# Designing an antibody Fv against a CBM20 domain

The target was the CBM20 domain of starch-binding domain-containing protein 1 from Rattus norvegicus.

Target sequence: SVKPRQVSIQFKVHYSTSTDVQFIAVTGDHESLGGWNTYIPLHYCKDGLWSHSVFLPADTVVEWKFVLVENKEVTRWEECSNRRLQTGHEDKVVHGWWGI

Starting Fv, numbered sequentially along each chain: VH: QVQLVQSGAEVKKPGSSVKVSCKASGGTSRSYEISWVRQAPGQGLEYLGWIILVTGITKYNEKFKGRVTITADKSTSTAYMELSSLRSEDTAVYYCARIDLIVNEHYTELYWGQGTMVTVSS VL: DVVMTQSPLSLPVTLGQPASISCRSSQSLLSSSGINWLYWFQQRPGQSPRRLIYKASNRASGVPDRFSGSGSGTDFTLKISRVEAEDVGVYYCMQSFQSISTFGQGTKLEIK

Here is the predicted structure of the unmutated complex.
């Protein structure tokens, strides 16, 4: 059996939503990020901060983006290139500001 | 095809609790919401709350003032709704419903469980 | 909470004739993105609810084209152009403008 080492990647982003049906999610190429087909909602923390941790294989490269979701429908993609993350072999925190 | 199968009917005494299960099967999405809706006999529909299985994010209807707890077991694809401090007015059919969280979809199908009758009587 | 008010609550209709159901919300359901977060459901006797219309005017998958939705803001209408026997049941509007949805009281459609 093959069980690749995994690391915990915490995705954090600051975004002030205007309604309680709006939330931030992450999507990306890896299946744990939804394979660009589904999205993974982030927990709201406070002061516009959204966060959630995803297990990803160590020593791999993933492409991903934040999305704004309204009532379960993606209404806005980040206005930047797809973000790229090399996971390495240690847990990481990815801090982002929308679009930057 | 997505299917939602709920646990069987329950008869409960006032003051007790009930826990209804909703097992999801089929479908290709790992990211979906399970919501709970009830319908008292001869009455309309009322939302209790929902859970996103993959993350555990929940939201509750404040009408129930913490009497509702919604949980999930990702390993069995099963969501649970527990209603405590039962009263006679909680007698209803309880439905679970599923919607997948799809990125490029302007329409996502809503799947329903078969309903679970909960009767609260002395 | 957003209150949803339907009329009529009882709607007897002759087969083949049109039917119209009104739904009014206590506040606008039109989002800043231009979407009306209003849905119509059908519940046939003894069955789970079924979504007919999403975002005020779009038919759900498998819903016949005799069903149509219209309206914006606070006033919405569901129309059935020619009522068939299988249309018997209760129809609900529902808002999804808030994270916890609320339903109208229901409109019971019966064949005369």
């Amino acid at each position: 059996s093959v069980k690749p080492r995994q690391v915990s990647i915490q995705f954090k982003v600051h975004y002030s939503t205007s309604t309680d049906v709006q939330f931030i999610a992450v999507t990306g190429d890896h299946e744990s990020l939804g394979g660009w087909n589904t999205y993974i909602p982030l927990h709201y923390c406070k002061d516009g901060l959204w966060s959630h941790s995803v297990f990803l294989p160590a020593d791999t490269v993933v492409e991903w983006k934040f999305v704004l979701v309204e009532n379960k429908e993606v209404t806005r993609w980040e206005e930047c290139s797809n973000r790229r993350l090399q996971t390495g072999h240690e847990d990481k925190v990815v801090h982002g500001w929308w679009g930057i | 095809q997505v299917q939602l199968v709920q646990s069987g009917a329950e008869v409960k005494k006032p003051g007790s609790s009930v826990k209804v299960s909703c097992k999801a099967s089929g479908g290709t999405s790992r990211s979906y919401e399970i919501s709970w809706v009830r319908q008292a006999p001869g009455q309309g529909l009322e939302y209790l709350g929902w859970i996103i299985l993959v993350t555990g994010i929940t939201k509750y209807n404040e009408k129930f003032k913490g009497r509702v707890t919604i949980t999930a077991d990702k390993s069995t694809s099963t969501a649970y709704m527990e209603l405590s401090s039962l009263r006679s007015e909680d007698t209803a059919v309880y439905y679970c419903a599923r919607i997948d969280l799809i990125v490029n979809e302007h329409y996502t199908e809503l799947y329903w469980g078969q309903g679970t009758m909960v009767t609260v009587s002395s | 909470d957003v209150v949803m008010t339907q009329s009529p609550l009882s709607l007897p209709v002759t087969l083949g004739q049109p039917a119209s159901i009104s739904c009014r919300s206590s506040q606008s359901l039109l989002s800043s993105s231009g979407i009306n977060w209003l849905y119509w459901f059908q519940q046939r006797p003894g069955q789970s609810p079924r979504r007919l219309i999403y975002k005020a005017s779009n038919r759900a998958s498998g819903v016949p084209d005799r069903f149509s939705g219209s309206g914006s803001g606070t006033d919405f209408t569901l129309k059935i152009s020619r009522v068939e026997a299988e249309d018997v049941g209760v129809y609900y509007c529902m808002q999804s403008f808030q994270s916890i949805s609320t339903f109208g009281q229901g409109t019971k459609l019966e064949i005369k």

All structures here were modelled, so every effect on binding is a prediction and not a measurement.

## Trial 1: Heavy chain, I to W at position 99

Heavy I99, in CDR-H3, rested against target K72 and was replaced by the much larger W. Predicted binding was reduced, so the starting design remained the baseline.

The new ring still met target K72, and some contacts formed elsewhere, but the backbone hydrogen bond between heavy L101 and target Y39 disappeared. The added bulk probably pushed the loop out of alignment with the target backbone.

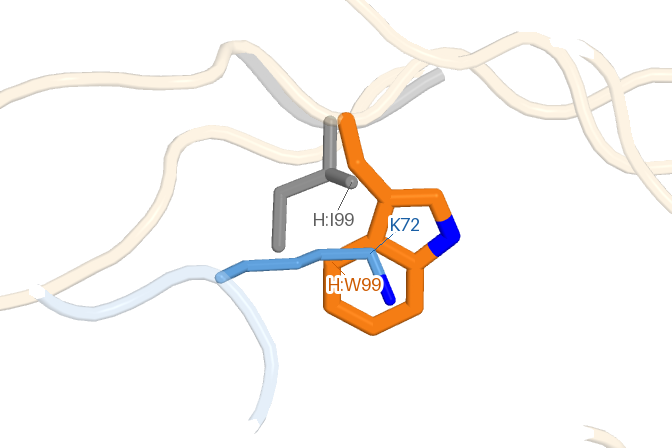
I to W at heavy position 99, with the old side chain in gray, the new one in orange and target K72 in blue. In every panel, a dashed line is a polar contact in that particular model; some don't hold up in repeat predictions, and the text doesn't count them.

## Trial 2: Heavy chain, L to I at position 101

Heavy L101, in CDR-H3, paired its backbone with that of target Y39 and lay against target Y39, P41 and K72. Substituting its isomer I was predicted to diminish binding greatly, and L was retained.

Heavy I101 still touched target Y39 but no longer reached P41 or K72, and its backbone bonded to target T38 instead. Heavy I52 and V54 also lost their hold on target P41 and I40, respectively. Isoleucine branches closer to the backbone than leucine, which likely spoiled the fit despite equal size and similar hydrophobicity.

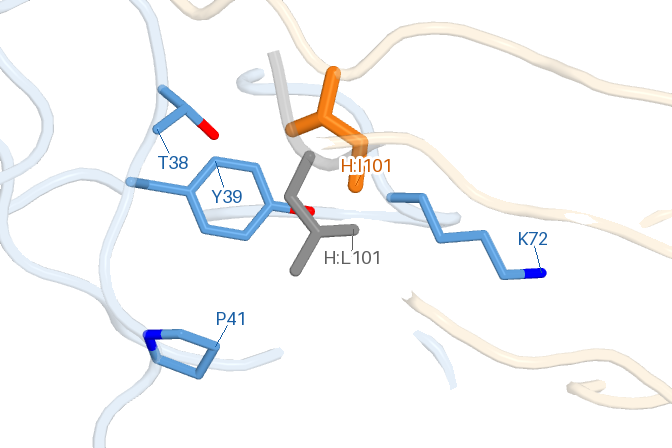
L to I at heavy position 101, with target T38, Y39, P41 and K72.

## Trial 3: Heavy chain, I to W at position 52

In CDR-H2, heavy I52 contacted target P41 and was enlarged to W. Predicted binding was essentially unchanged, and the baseline stood.

The ring kept the contact with target P41 and also reached target F23. There appeared to be room for a larger residue, although touching more of the target brought no evident benefit.

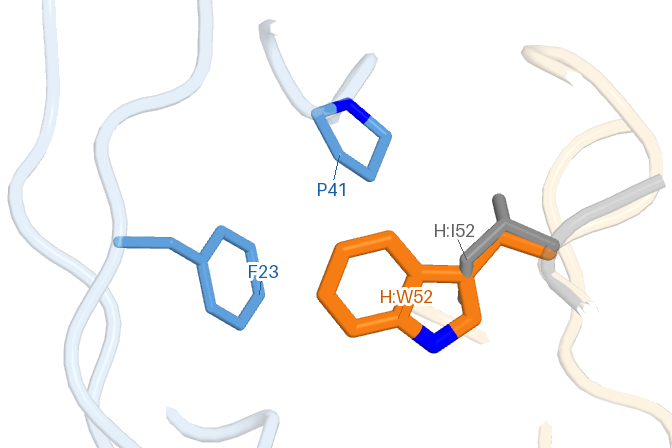
I to W at heavy position 52, with target F23 and P41.

## Trial 4: Heavy chain, E to S at position 105

Heavy E105, in CDR-H3, only grazed target E73 and was exchanged for a small, neutral S. The substitution was slightly favored by the calculation and entered the baseline.

Heavy S105 was just as marginal a neighbor, so direct contacts did not explain the gain. Removing a negative charge near the acidic target E73 may have eased repulsion, which can act without close contact.

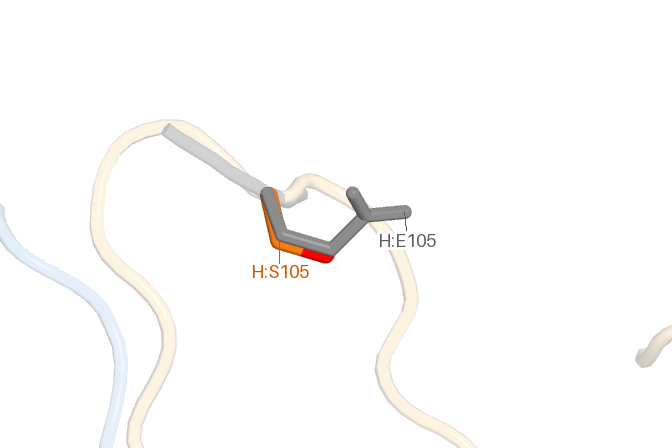
E to S at heavy position 105, with no target residue near enough to be drawn.

## Trial 5: Heavy chain, T to Y at position 55

Heavy T55, in CDR-H2, nestled against target P41 and H52, while its backbone hydrogen-bonded to target H43. With Y in its place, the modelled interface deteriorated sharply, and the substitution was dropped.

Heavy Y55 gave up all those interactions and bonded to the backbone of target Y39. Contacts shifted elsewhere too, with heavy I52 moving from target P41 to K72. The ring was probably too large for this site and forced the antibody to sit differently.

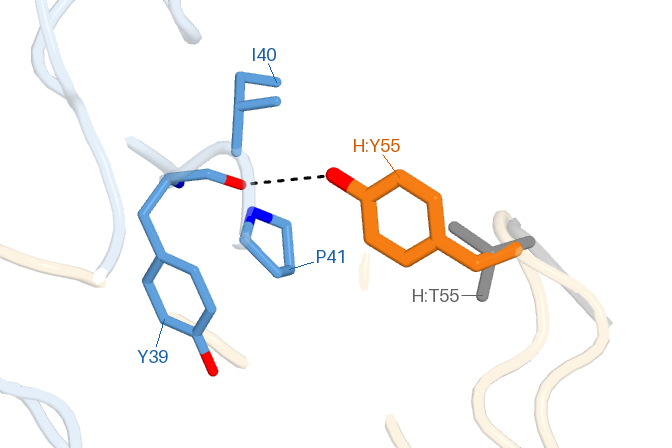
T to Y at heavy position 55, with the old binder laid onto the new pose beside target Y39, I40 and P41.

## Trial 6: Heavy chain, S to E at position 29

Heavy S29, in CDR-H1, made only glancing contact with target T38. Changing it to E left predicted binding about the same, so the baseline kept S.

Heavy E29 found no lasting partner, although neighboring heavy R30 came against target T38. The position seemed too peripheral for the added charge to matter.

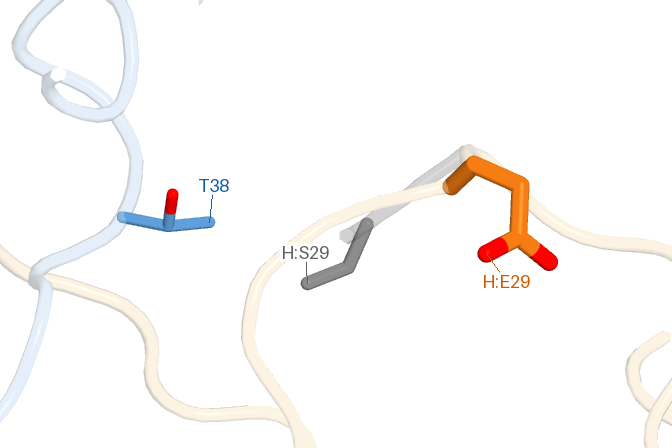
S to E at heavy position 29, with target T38.

## Trial 7: Heavy chain, H to K at position 106

Heavy H106, in CDR-H3, lay just within reach of target E73 and was replaced by a positively charged K. This was expected to leave affinity much as it was, and it was not carried forward.

Heavy K106 formed no salt bridge with target E73. Elsewhere, light S31 gained a hydrogen bond to target E70, while the side chain of light S96 lost its bond to target N71. Simply placing an opposite charge near an acid was apparently insufficient.

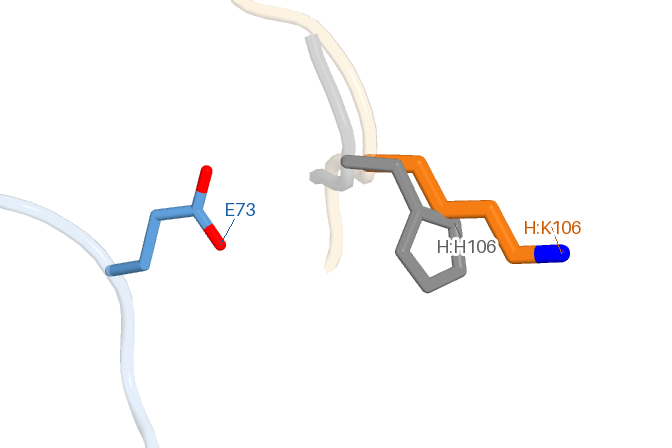
H to K at heavy position 106, with target E73.

## Trial 8: Light chain, W to Y at position 37

Light W37, in CDR-L1, hydrogen-bonded to target E70 and lay across target E70 and N71. With Y substituted, predicted binding was slightly improved, and this design became the baseline.

Light Y37 preserved those interactions, since tyrosine also combines an aromatic ring with a hydrogen-bond donor. Heavy H106 gained a hydrogen bond to target E73, while light S33 lost its bond to target E70 and heavy E33 fitted less closely against target K72. The smaller ring may have suited this polar loop better, but these mixed changes left the cause uncertain.

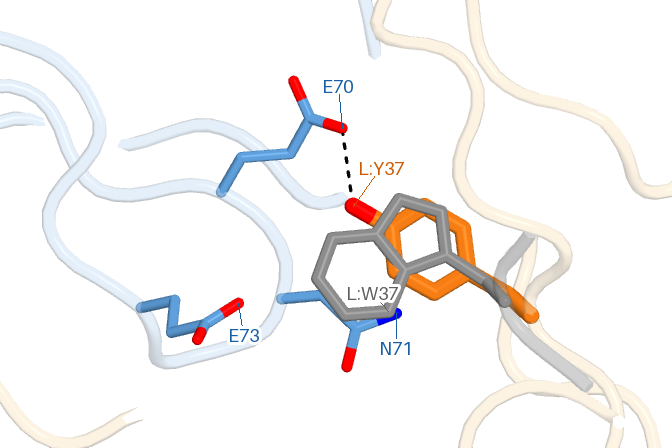
W to Y at light position 37, with target E70, N71 and E73.

## Trial 9: Heavy chain, I to P at position 102

Heavy I102, in CDR-H3, brushed target N37, T38, Y39 and K72. Its replacement by P was neither favored nor disfavored by the calculation, and the baseline stayed as it was.

Heavy P102 remained equally loosely engaged. Its neighbors adjusted, with heavy V103 reaching target T27 and V74 and heavy L101 losing target P41. The loop seemed to tolerate proline's restricted backbone, with gains and losses perhaps cancelling.

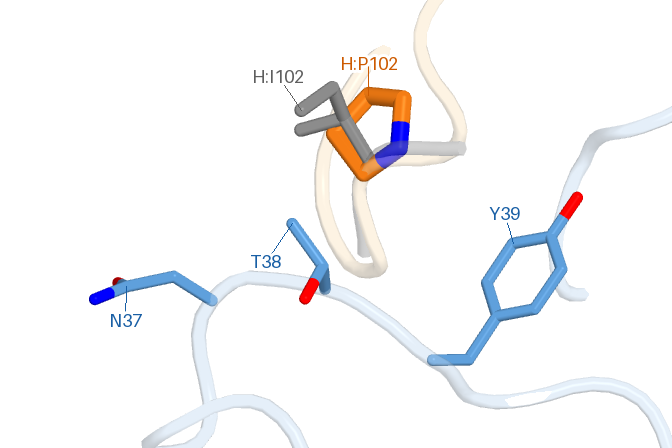
I to P at heavy position 102, with target N37, T38 and Y39.

## Trial 10: Heavy chain, T to S at position 55

Heavy T55, which touched target P41 and H52 and bonded through its backbone to target H43, was trimmed by a methyl group to S. Predicted binding was about unchanged, and T stayed in the baseline.

Heavy S55 kept the bond to target H43 and traded the close packing for a hydrogen bond to the backbone of target P41. That polar interaction plausibly compensated for the missing methyl.

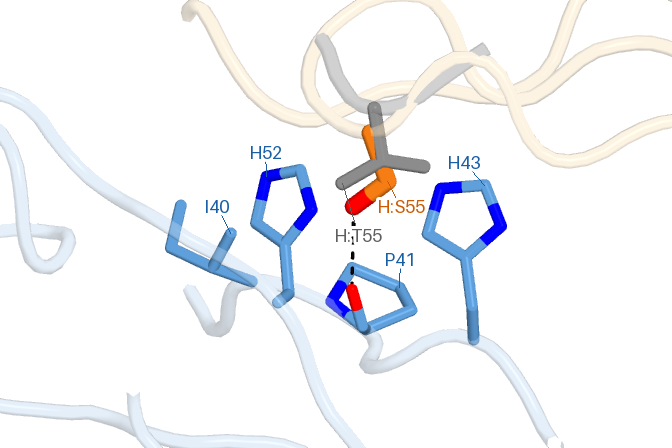
T to S at heavy position 55, with target I40, P41, H43 and H52.

## Trial 11: Light chain, Q to N at position 98

Light Q98, in CDR-L3, skimmed target D20 and V21 and was shortened to N. The modelled interface was no better or worse overall, so the substitution was not kept.

Light N98 stayed on the fringe of the same residues, while a few contacts came and went elsewhere. Neither amide engaged the target firmly, which probably made side-chain length unimportant.

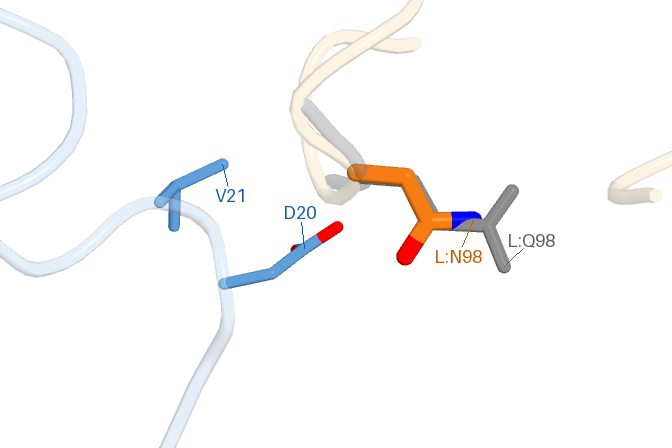
Q to N at light position 98, with target D20 and V21.

## Trial 12: Heavy chain, T to A at position 55

Heavy T55, still against target P41 and H52 and bonded to target H43, lost both its methyl and its hydroxyl on becoming A. The substitution was expected to reduce affinity and was discarded.

Heavy A55 retained the interactions with target H43 and H52 but no longer engaged P41. Heavy L101 also lost target P41 and its backbone bond to target Y39. The variants together suggested that this position needed a small residue able to engage target P41: T did so by packing and S by hydrogen bonding, whereas A and Y did neither.

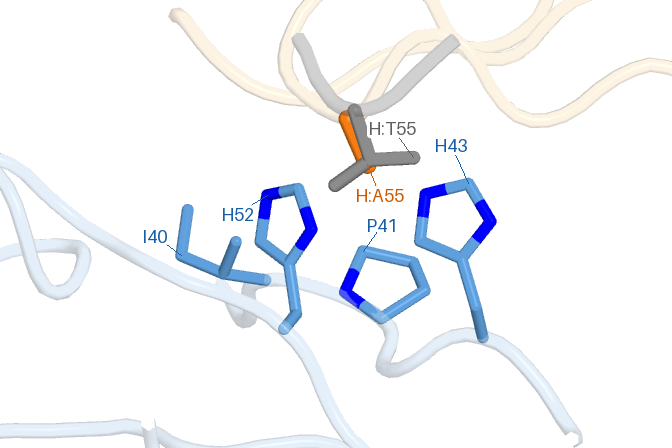
T to A at heavy position 55, with target I40, P41, H43 and H52.

## Trial 13: Heavy chain, I to Q at position 57

Heavy I57, in CDR-H2, covered target P41, L42 and H43. Replacing it with the polar Q was disfavored by the calculation, and the baseline kept I.

Heavy Q57 hydrogen-bonded to the backbone of target L42 and still met H43, but its packing with target P41 and L42 was gone. The bond from heavy T55 to target H43 was also lost. A new hydrogen bond apparently could not replace a snug hydrophobic fit.

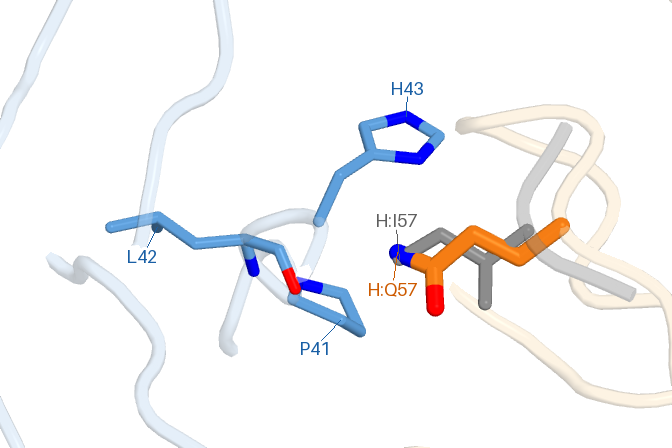
I to Q at heavy position 57, with target P41, L42 and H43.

## Trial 14: Light chain, S to R at position 33

Light S33, in CDR-L1, had only faint contact with target E70 in the baseline and was changed to R. This was predicted to boost binding, and the substitution was kept.

Light R33 formed a salt bridge with target E70 and leaned against target T75. Its long side chain probably delivered positive charge where it could pair with an acid, something heavy K106 had not achieved.

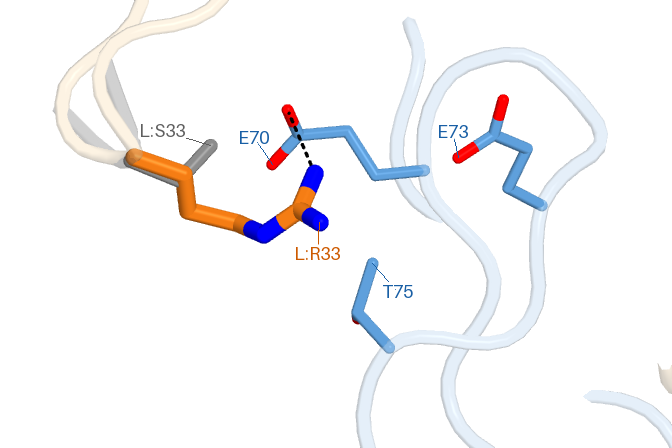
S to R at light position 33, with target E70, E73 and T75.

## The best design and what the predictions favored

The best design combined E to S at heavy position 105, W to Y at light position 37 and S to R at light position 33. Its predicted binding was greatly improved over the start, and its interface was modelled with confidence.

Final sequence: VH: QVQLVQSGAEVKKPGSSVKVSCKASGGTSRSYEISWVRQAPGQGLEYLGWIILVTGITKYNEKFKGRVTITADKSTSTAYMELSSLRSEDTAVYYCARIDLIVNSHYTELYWGQGTMVTVSS VL: DVVMTQSPLSLPVTLGQPASISCRSSQSLLSSRGINYLYWFQQRPGQSPRRLIYKASNRASGVPDRFSGSGSGTDFTLKISRVEAEDVGVYYCMQSFQSISTFGQGTKLEIK

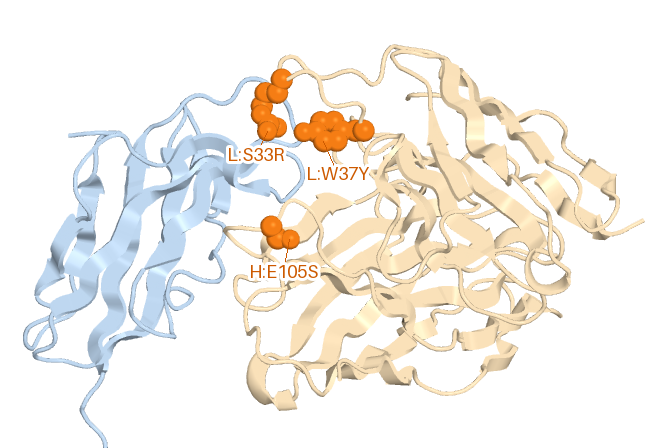
The whole final complex, with the target in pale blue, the binder in pale orange and the side chains that differ from the start as orange spheres.

Along target N37 to H43, the predictions favored closely fitting aliphatic side chains supported by backbone hydrogen bonds. Heavy L101 and V103 paired with the target backbone, while heavy I52, V54 and I57 gathered around target I40 to H43. Leucine's shape was preferred at heavy 101, a hydrophobic residue at heavy 57, and a small T or S at heavy 55.

Around target E70 to E73, the predictions favored complementary charges and hydrogen bonds: R at light 33 and, more modestly, Y at light 37 and a neutral S at heavy 105. Salt bridges from heavy E33 to target K72 and from light K55 to target E73, and hydrogen bonds from light S96 to target N71 and light S99 to target D20, also supported the modelled interface, though these positions were never varied.

The calculations argued against bulky rings at heavy 55 and 99, A at heavy 55, the β-branched I at heavy 101 and the polar Q at heavy 57. Overall, they favored preserving the fitted heavy-chain core and tuning the residues that faced the target's acidic loop.